# Design review: a minibinder against an Rrf2 family protein

The target was an Rrf2 family protein from the Bacteroidota/Chlorobiota group.

Target sequence: MAYTLSYSKAILVLIFISDKIRRGETDYISTKIMSELLNIPRPTLSVILSNLMRAGILQTKEGANGGVRMAKTEENITLLDILTAIESEKPLFQTDIELNVSGNRPDNAKRVVGEKLKAAEATLKEELRRTTLRDILNSM

Starting binder sequence: SDEDEGLPDDERRARLLRRLDRLLAKAKPYMSVEMLKMGAKEFLDDVDELKEYVDAAEEKYEEFEAADRARRQ

Structure prediction before any mutation:
């Protein structure tokens, strides 16, 4: 199952929050303002924010108008941390395919394809682990 | 679904809250029940926003549950 648009939205949400707080504009960011600026419906944003809070990446201020802020520093948040918070631990490739053929070559082909795709996925995740939110903010 | 479109807001809200209750009964392995309740309270007075919230929460649950099924295979 491919990664959803929610992952990209979550990264942009965190960039927005971190940038606004770093620039000294506020201690907490309104979810209403975030929804309007990022073009994310408020209910969808609420679910994204709750996942990031459960993961310890964001925290709320007490009260109805409290908003959100970062719970961890930007250099301690990798793109892999965000993926895990939003997409759970699902495989990138589904490789459990039933074939109508059997024998050494078809079975070996399935195994080798599975091994190569798992290796590619591991490389992708290692790249995500090496990129921090701070790296993104510095490249802006 | 669109089956509820045209019902009075009170009835639409009641149906959405029953959907949420069913989700809460099974969400615990993947989602915070308390956070789901808090989110729903924010949207109680706007049925269209409540629908979007329940839809989004169910979709996220289904994504987590599907990933769990894949790991068990």
């Amino acid at each position: 199952m491919a990664y959803t648009l929610s992952y990209s939205k979550a990264i942009l949400v965190l960039i927005f929050i971190s940038d606004k707080i770093r620039r000294g504009e506020t201690d907490y960011i309104s979810t209403k303002i975030m929804s309007e600026l990022l073009n994310i419906p408020r209910p969808t944003l609420s679910v994204i924010l709750s996942n990031l809070m459960r993961a310890g990446i964001l925290q709320t201020k007490e009260g109805a108008n409290g908003g959100v802020r970062m719970a961890k520093t930007e250099e301690n948040i990798t793109l892999l941390d965000i993926l895990t918070a939003i997409e759970s631990e699902k495989p990138l490739f589904q490789t459990d395919i039933e074939l109508n053929v059997s024998g050494n070559r078809p079975d070996n082909a399935k195994r080798v394809v599975g091994e190569k795709l798992k290796a590619a996925e591991a490389t992708l995740k290692e790249e995500l682990r090496r990129t921090t939110l701070r790296d993104i903010l510095n490249s802006m | 679904s669109d089956e509820d479109e045209g019902l009075p807001d009170d009835e639409r809200r009641a149906r959405l809250l029953r959907r949420l209750d069913r989700l809460l009964a099974k969400a615990k392995p993947y989602m915070s029940v308390e956070m789901l309740k808090m989110g729903a309270k924010e949207f109680l007075d706007d049925v269209d926003e409540l629908k979007e919230y329940v839809d989004a929460a169910e979709e996220k649950y289904e994504e987590f549950e599907a990933a769990d099924r894949a790991r068990r295979q």

All structures and binding effects described here were computed, and none was measured.

## Design 1: K60R

The first change replaced lysine with arginine in the binder's third helix. The starting sequence had no reliable placement on the target, so K60 had no known partners. With the binder carrying K60R, its affinity was predicted to hold roughly steady. The placement remained uncertain, suggesting that exchanging one positive side chain for another did little to settle it. The starting sequence stayed as the parent sequence.

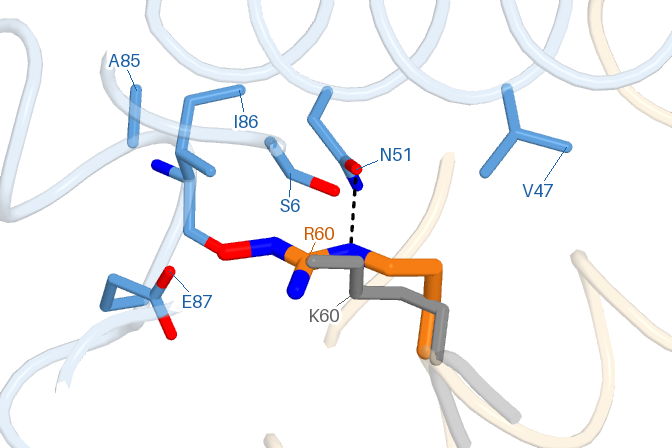
The binder's K60R change near target residues V47, I86 and E87, with the old side chain in gray, the new one in orange and the target's residues in blue. These views use one predicted model apiece and draw its polar contacts as dashes; a bond that most other predictions lack is treated as absent in the text.

## Design 2: F43W

F43, in the binder's second helix, had no contacts that could be trusted and was enlarged to tryptophan. The computed annotation for F43W was affinity-reducing. This design also lacked a dependable pose. The bulkier ring may have been hard to accommodate, but no contacts could confirm that, and the change was dropped.

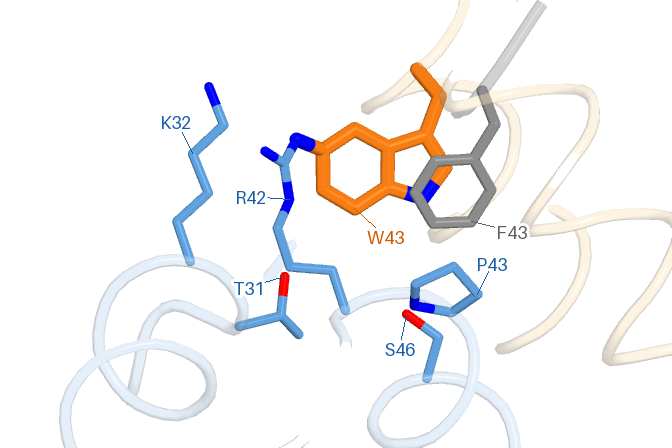
The binder's F43W change, with target residues including R42, P43 and S46.

## Design 3: E49F

This change put an aromatic ring in place of E49, an acidic residue in the binder's third helix with no established partners. Our model estimated that E49F left binding essentially unchanged. The added hydrophobic surface did not yield a convincing interface, and the parent sequence was retained.

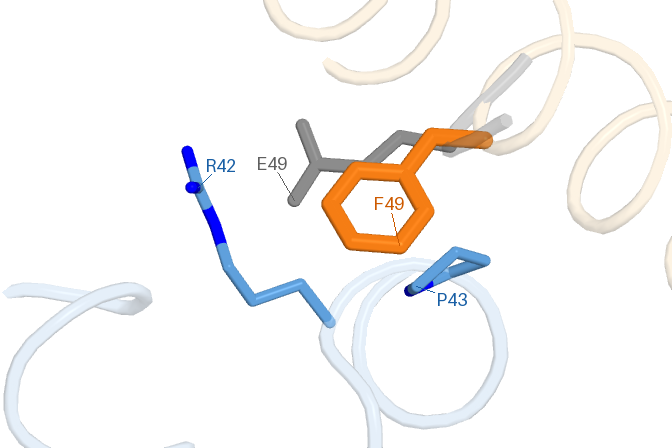
The binder's E49F change beside target residues R42 and P43.

## Design 4: A67M

Farther along the third helix, the binder's A67, also without assignable contacts, became methionine. Affinity was expected to stay about the same with A67M in place. The longer side chain offered more reach but did not define where the binder sat, so it was not kept.

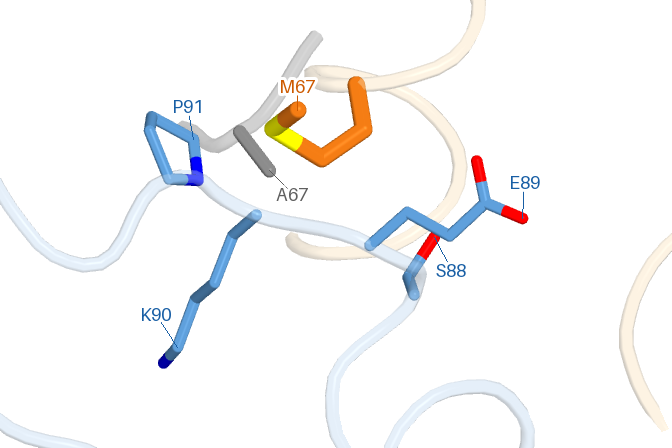
The binder's A67M change near target residues S88, E89, K90 and P91.

## Design 5: Y30F

Y30 lay in the loop before the binder's second helix, with its partners unresolved. Phenylalanine preserved its ring and removed its hydroxyl. In the predictions, Y30F was close to affinity-neutral. The pose was still uncertain, and the hydroxyl appeared to matter little at this stage. The parent sequence kept tyrosine.

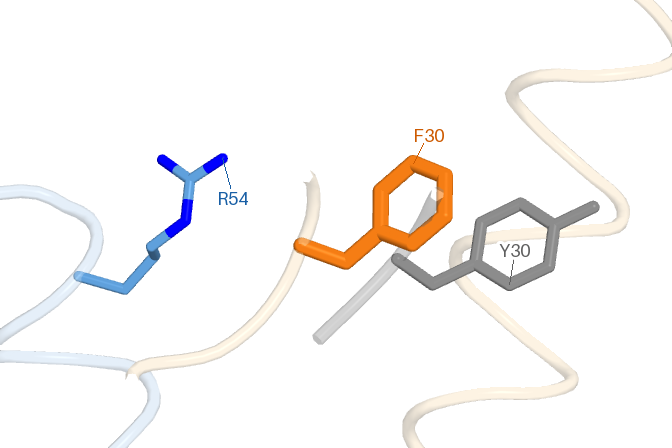
The binder's Y30F change beside target residue R54.

## Design 6: K28Y

In the same binder loop, K28 had no reliable contacts and was exchanged for tyrosine. Our model estimated that K28Y made little difference to binding. Trading a positive charge for a ring left the binder's position unsettled, and the change was set aside.

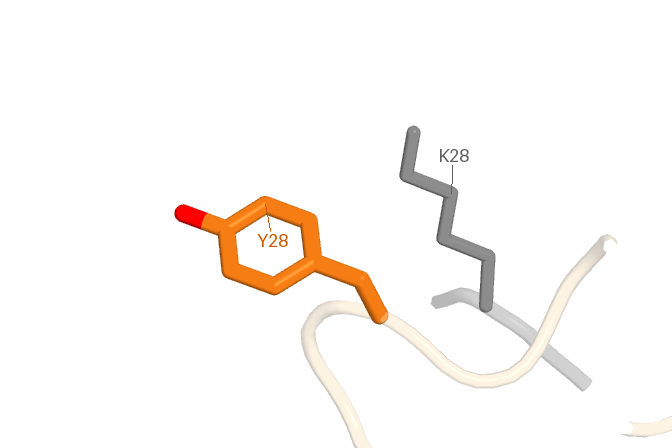
A close-up of the binder's K28Y change, with no target residue near enough to be drawn.

## Design 7: Y30D

The binder's loop residue Y30, still without defined partners, was changed to the short, acidic aspartate. Should the binder carry Y30D, its affinity was predicted to fall. No trustworthy interface emerged to explain this. Since phenylalanine had been tolerated, the loop may have needed the ring or been disturbed by the negative charge. Tyrosine stayed.

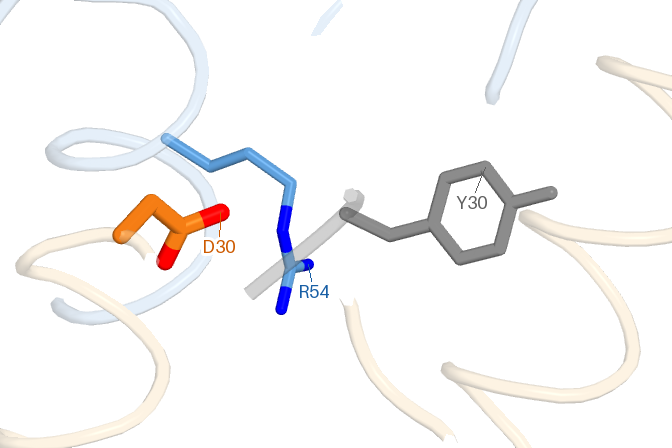
The binder's Y30D change near target residue R54, with the old binder laid onto the new pose.

## Design 8: Y53F

This change removed the hydroxyl from Y53, in the binder's third helix, whose contacts were likewise unknown. The computed annotation for Y53F was strongly affinity-enhancing. The binder now had a credible pose, with F53 resting against P43, S46 and V47 on a target helix. Proline and valine offer nonpolar surfaces, so a plain ring probably suited this patch better than one with a polar tip. This design became the parent sequence.

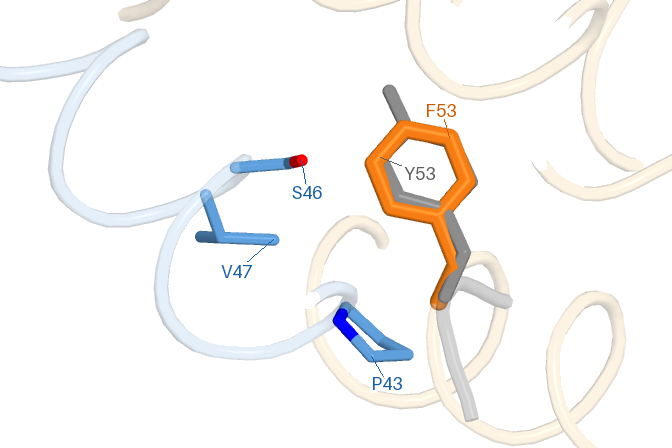
The binder's Y53F change beside target residues P43, S46 and V47.

## Design 9: A56L

One helical turn from F53, the binder's A56 only grazed the target's V47. It was replaced with leucine. Our model estimated that A56L boosted binding. L56 lay against the target's P43 and T44, and its greater reach likely extended the nonpolar contact around the proline. The change joined Y53F in the parent sequence.

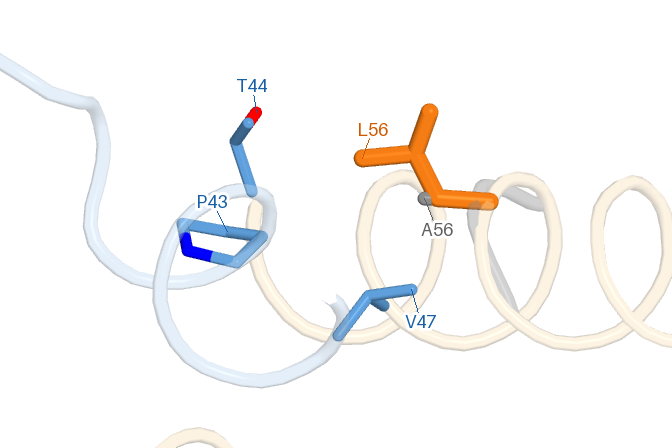
The binder's A56L change beside target residues P43, T44 and V47.

## Design 10: F53Y

With L56 present, the binder's F53 sat against target residues P43, S46 and V47, and this design returned it to tyrosine. With the binder carrying F53Y, predicted affinity fell. Y53 touched the same residues, while a distant contact between the binder's R71 and the target's E89 disappeared. The hydroxyl gained no hydrogen bond to the target, so it may have lost contact with water without compensation. Both directions of the swap favored phenylalanine, which was retained.

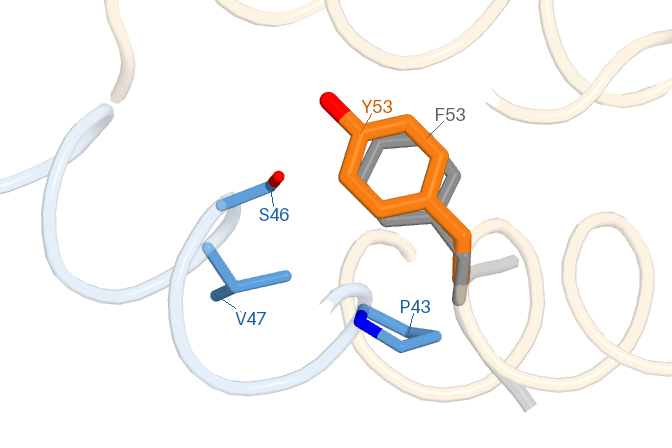
The binder's F53Y change beside target residues P43, S46 and V47.

## Design 11: M35L

M35, in the binder's second helix, spanned the target's S46, L49, S50 and M53. It was changed to leucine, which is also hydrophobic but shorter and branched. The prediction marked M35L as affinity-reducing. L35 kept the other contacts but no longer reached the target's S46. Methionine's flexible, unbranched chain probably followed this surface more closely, and it remained in the parent sequence.

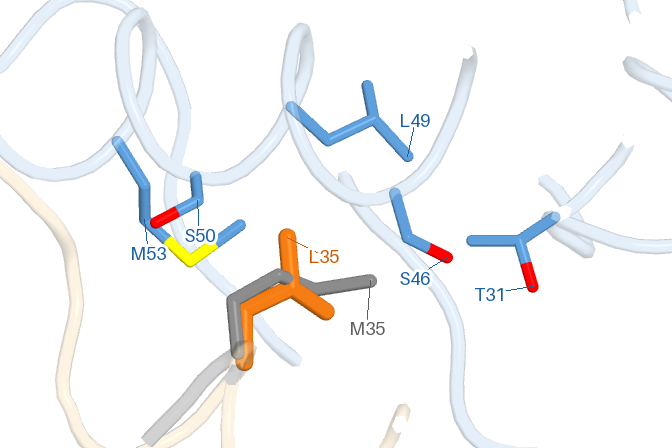
The binder's M35L change, with target residues including S46, L49, S50 and M53.

## Design 12: F43M

The binder's F43 now lay against the target's R42, P43 and S46, and this change replaced its ring with methionine. Our model estimated that F43M greatly boosted binding.

M43 kept the contacts with target R42 and P43 but left S46, and the surrounding interface shifted. The binder's L36 met target S50, and its E49 met target R42. The binder's E42 exchanged a packing contact with target R42 for a hydrogen bond through its own backbone. Meanwhile, the binder's S32 lost a backbone hydrogen bond to target S50, and its L56 moved off target T44.

A slimmer, more flexible side chain may have let the helices settle better against the target, which would also fit the earlier setback with tryptophan. F43M was carried forward with Y53F and A56L.

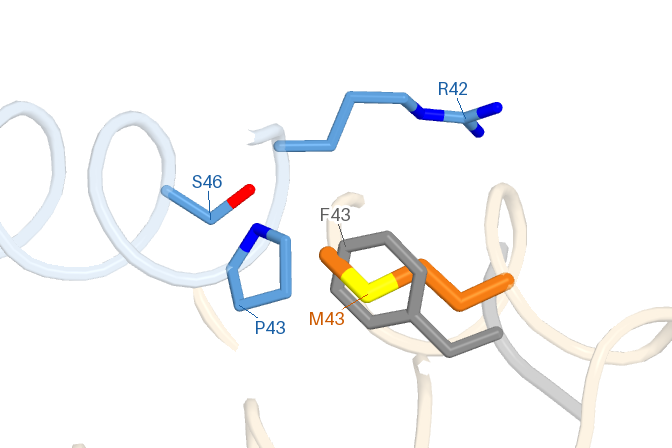
The binder's F43M change beside target residues R42, P43 and S46.

## Design 13: E34R

E34, in the binder's second helix, touched the target's T60 and lay near the similarly charged target E62. Arginine reversed its charge. With E34R in place, affinity was expected to remain about level. R34 still touched T60 and removed the like-charge pairing, but formed no salt bridge. The binder's M38 gained contact with target E62, while its M35 lost target S46.

The repulsion may have been mild, or the shifts may have offset each other. The result also suggested that losing target S46 was not the whole explanation for M35L. The parent sequence was unchanged.

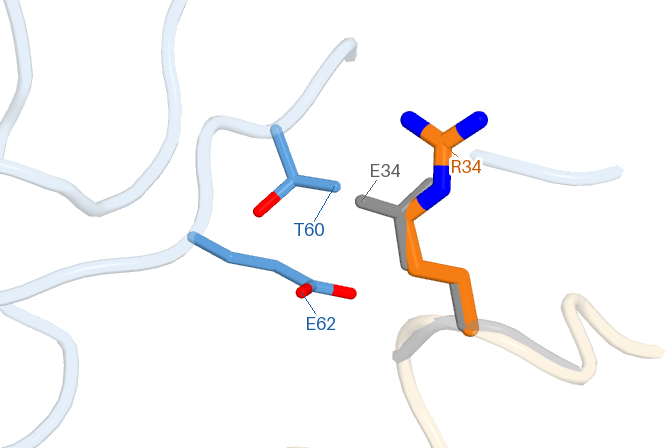
The binder's E34R change beside target residues T60 and E62.

## Design 14: E49I

The binder's E49, now against the target's R42 and P43, was changed to isoleucine. The computed annotation for E49I was roughly affinity-neutral. I49 retained P43 but lost R42, and the binder's M38 picked up target G66. A nonpolar side chain beside the proline may simply have balanced the loss of an acid near the arginine. The change was not adopted.

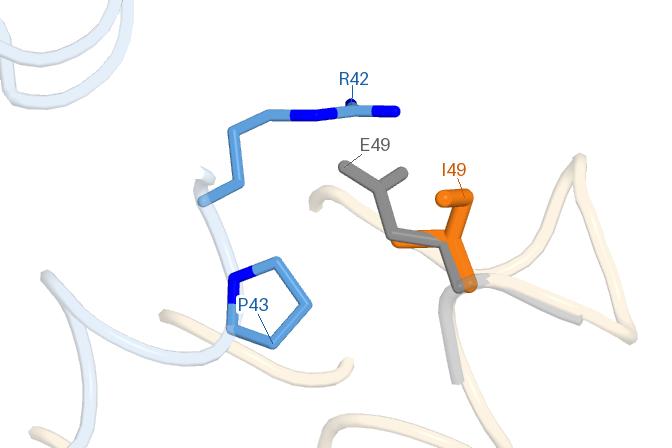
The binder's E49I change beside target residues R42 and P43.

## Design 15: E52I

E52, in the binder's third helix, touched the target's P43 and was also tested as isoleucine. Our model estimated that E52I did not appreciably change binding. I52 kept that contact, while the binder's M35 again slipped off target S46. Glutamate's carbon chain may already have supplied what the edge of this patch needed, and the parent sequence kept it.

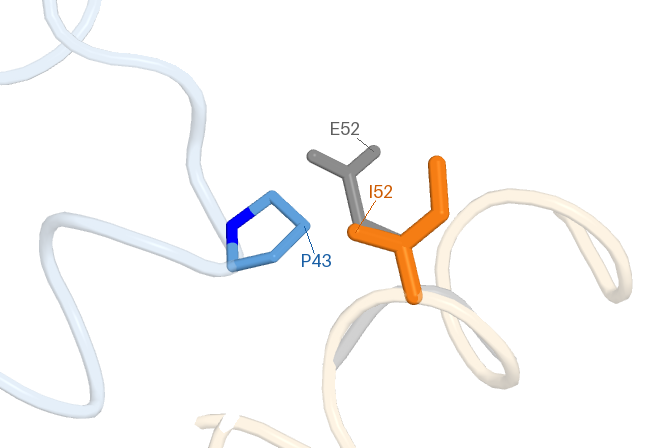
The binder's E52I change beside target residue P43.

## Design 16: E42Q

The backbone of E42, in the binder's second helix, made a hydrogen bond to the target's R42. Glutamine replaced its acid with a neutral amide. With the binder carrying E42Q, affinity was predicted to hold about steady. Q42 preserved the backbone bond and added a hydrogen bond to target T31. That bond may have been worth little more than bonding to water, and the change was not kept.

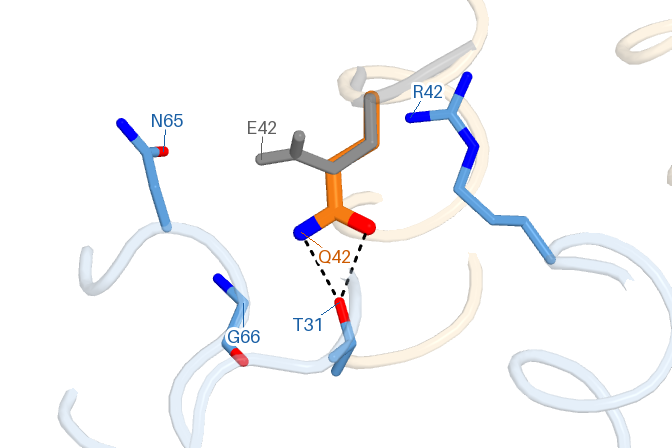
The binder's E42Q change near target residues T31, R42, N65 and G66.

## The final design and what the target favored

The best design was design 12, combining F43M, Y53F and A56L. It had a confidently modelled interface and was predicted to bind far better than the starting sequence.

Final binder sequence: SDEDEGLPDDERRARLLRRLDRLLAKAKPYMSVEMLKMGAKEMLDDVDELKEFVDLAEEKYEEFEAADRARRQ

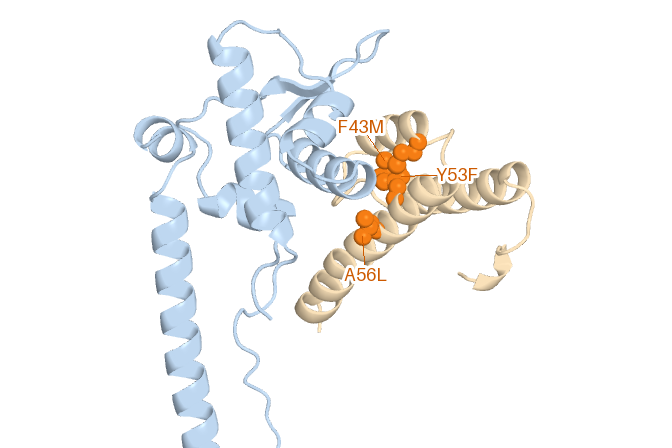
The whole final complex, with the target in pale blue, the binder in pale orange and the side chains that differ from the start as orange spheres.

The predictions favored nonpolar side chains of the right shape along the target helix running from R42 to R54. Target P43 was the hub, surrounded by the binder's M43, F53 and L56, with E49 and E52 alongside. Binder position 53 favored phenylalanine over tyrosine, position 56 leucine over alanine, and position 43 flexible methionine over phenylalanine. Farther along the target helix, binder position 35 favored methionine over leucine against L49, S50 and M53, with the binder's L36 also touching target S50.

Other modelled contacts surrounded this core. The backbones of binder K28, Y30, S32 and E42 made hydrogen bonds to target R54, N51, S50 and R42, respectively. The binder's K60 touched target V47 and bonded to the backbone of target I86, its F64 covered target I86, E87 and S88, and its R71 formed a salt bridge with target E89. These were either untested or probed only lightly, often before a reliable pose existed, so their individual importance remained open. The binder's E63 also sat near the like-charged target E87 and was never varied.

The predictions argued against tyrosine at binder position 53 and leucine at 35 and, less securely because the pose was then uncertain, against tryptophan at 43 and aspartate at 30. Reversing the charge at 34, adding a hydrogen bond at 42 or placing isoleucine at 49 or 52 brought no clear gain. They favored keeping M35, M43, F53 and L56 together as a close-fitting nonpolar core.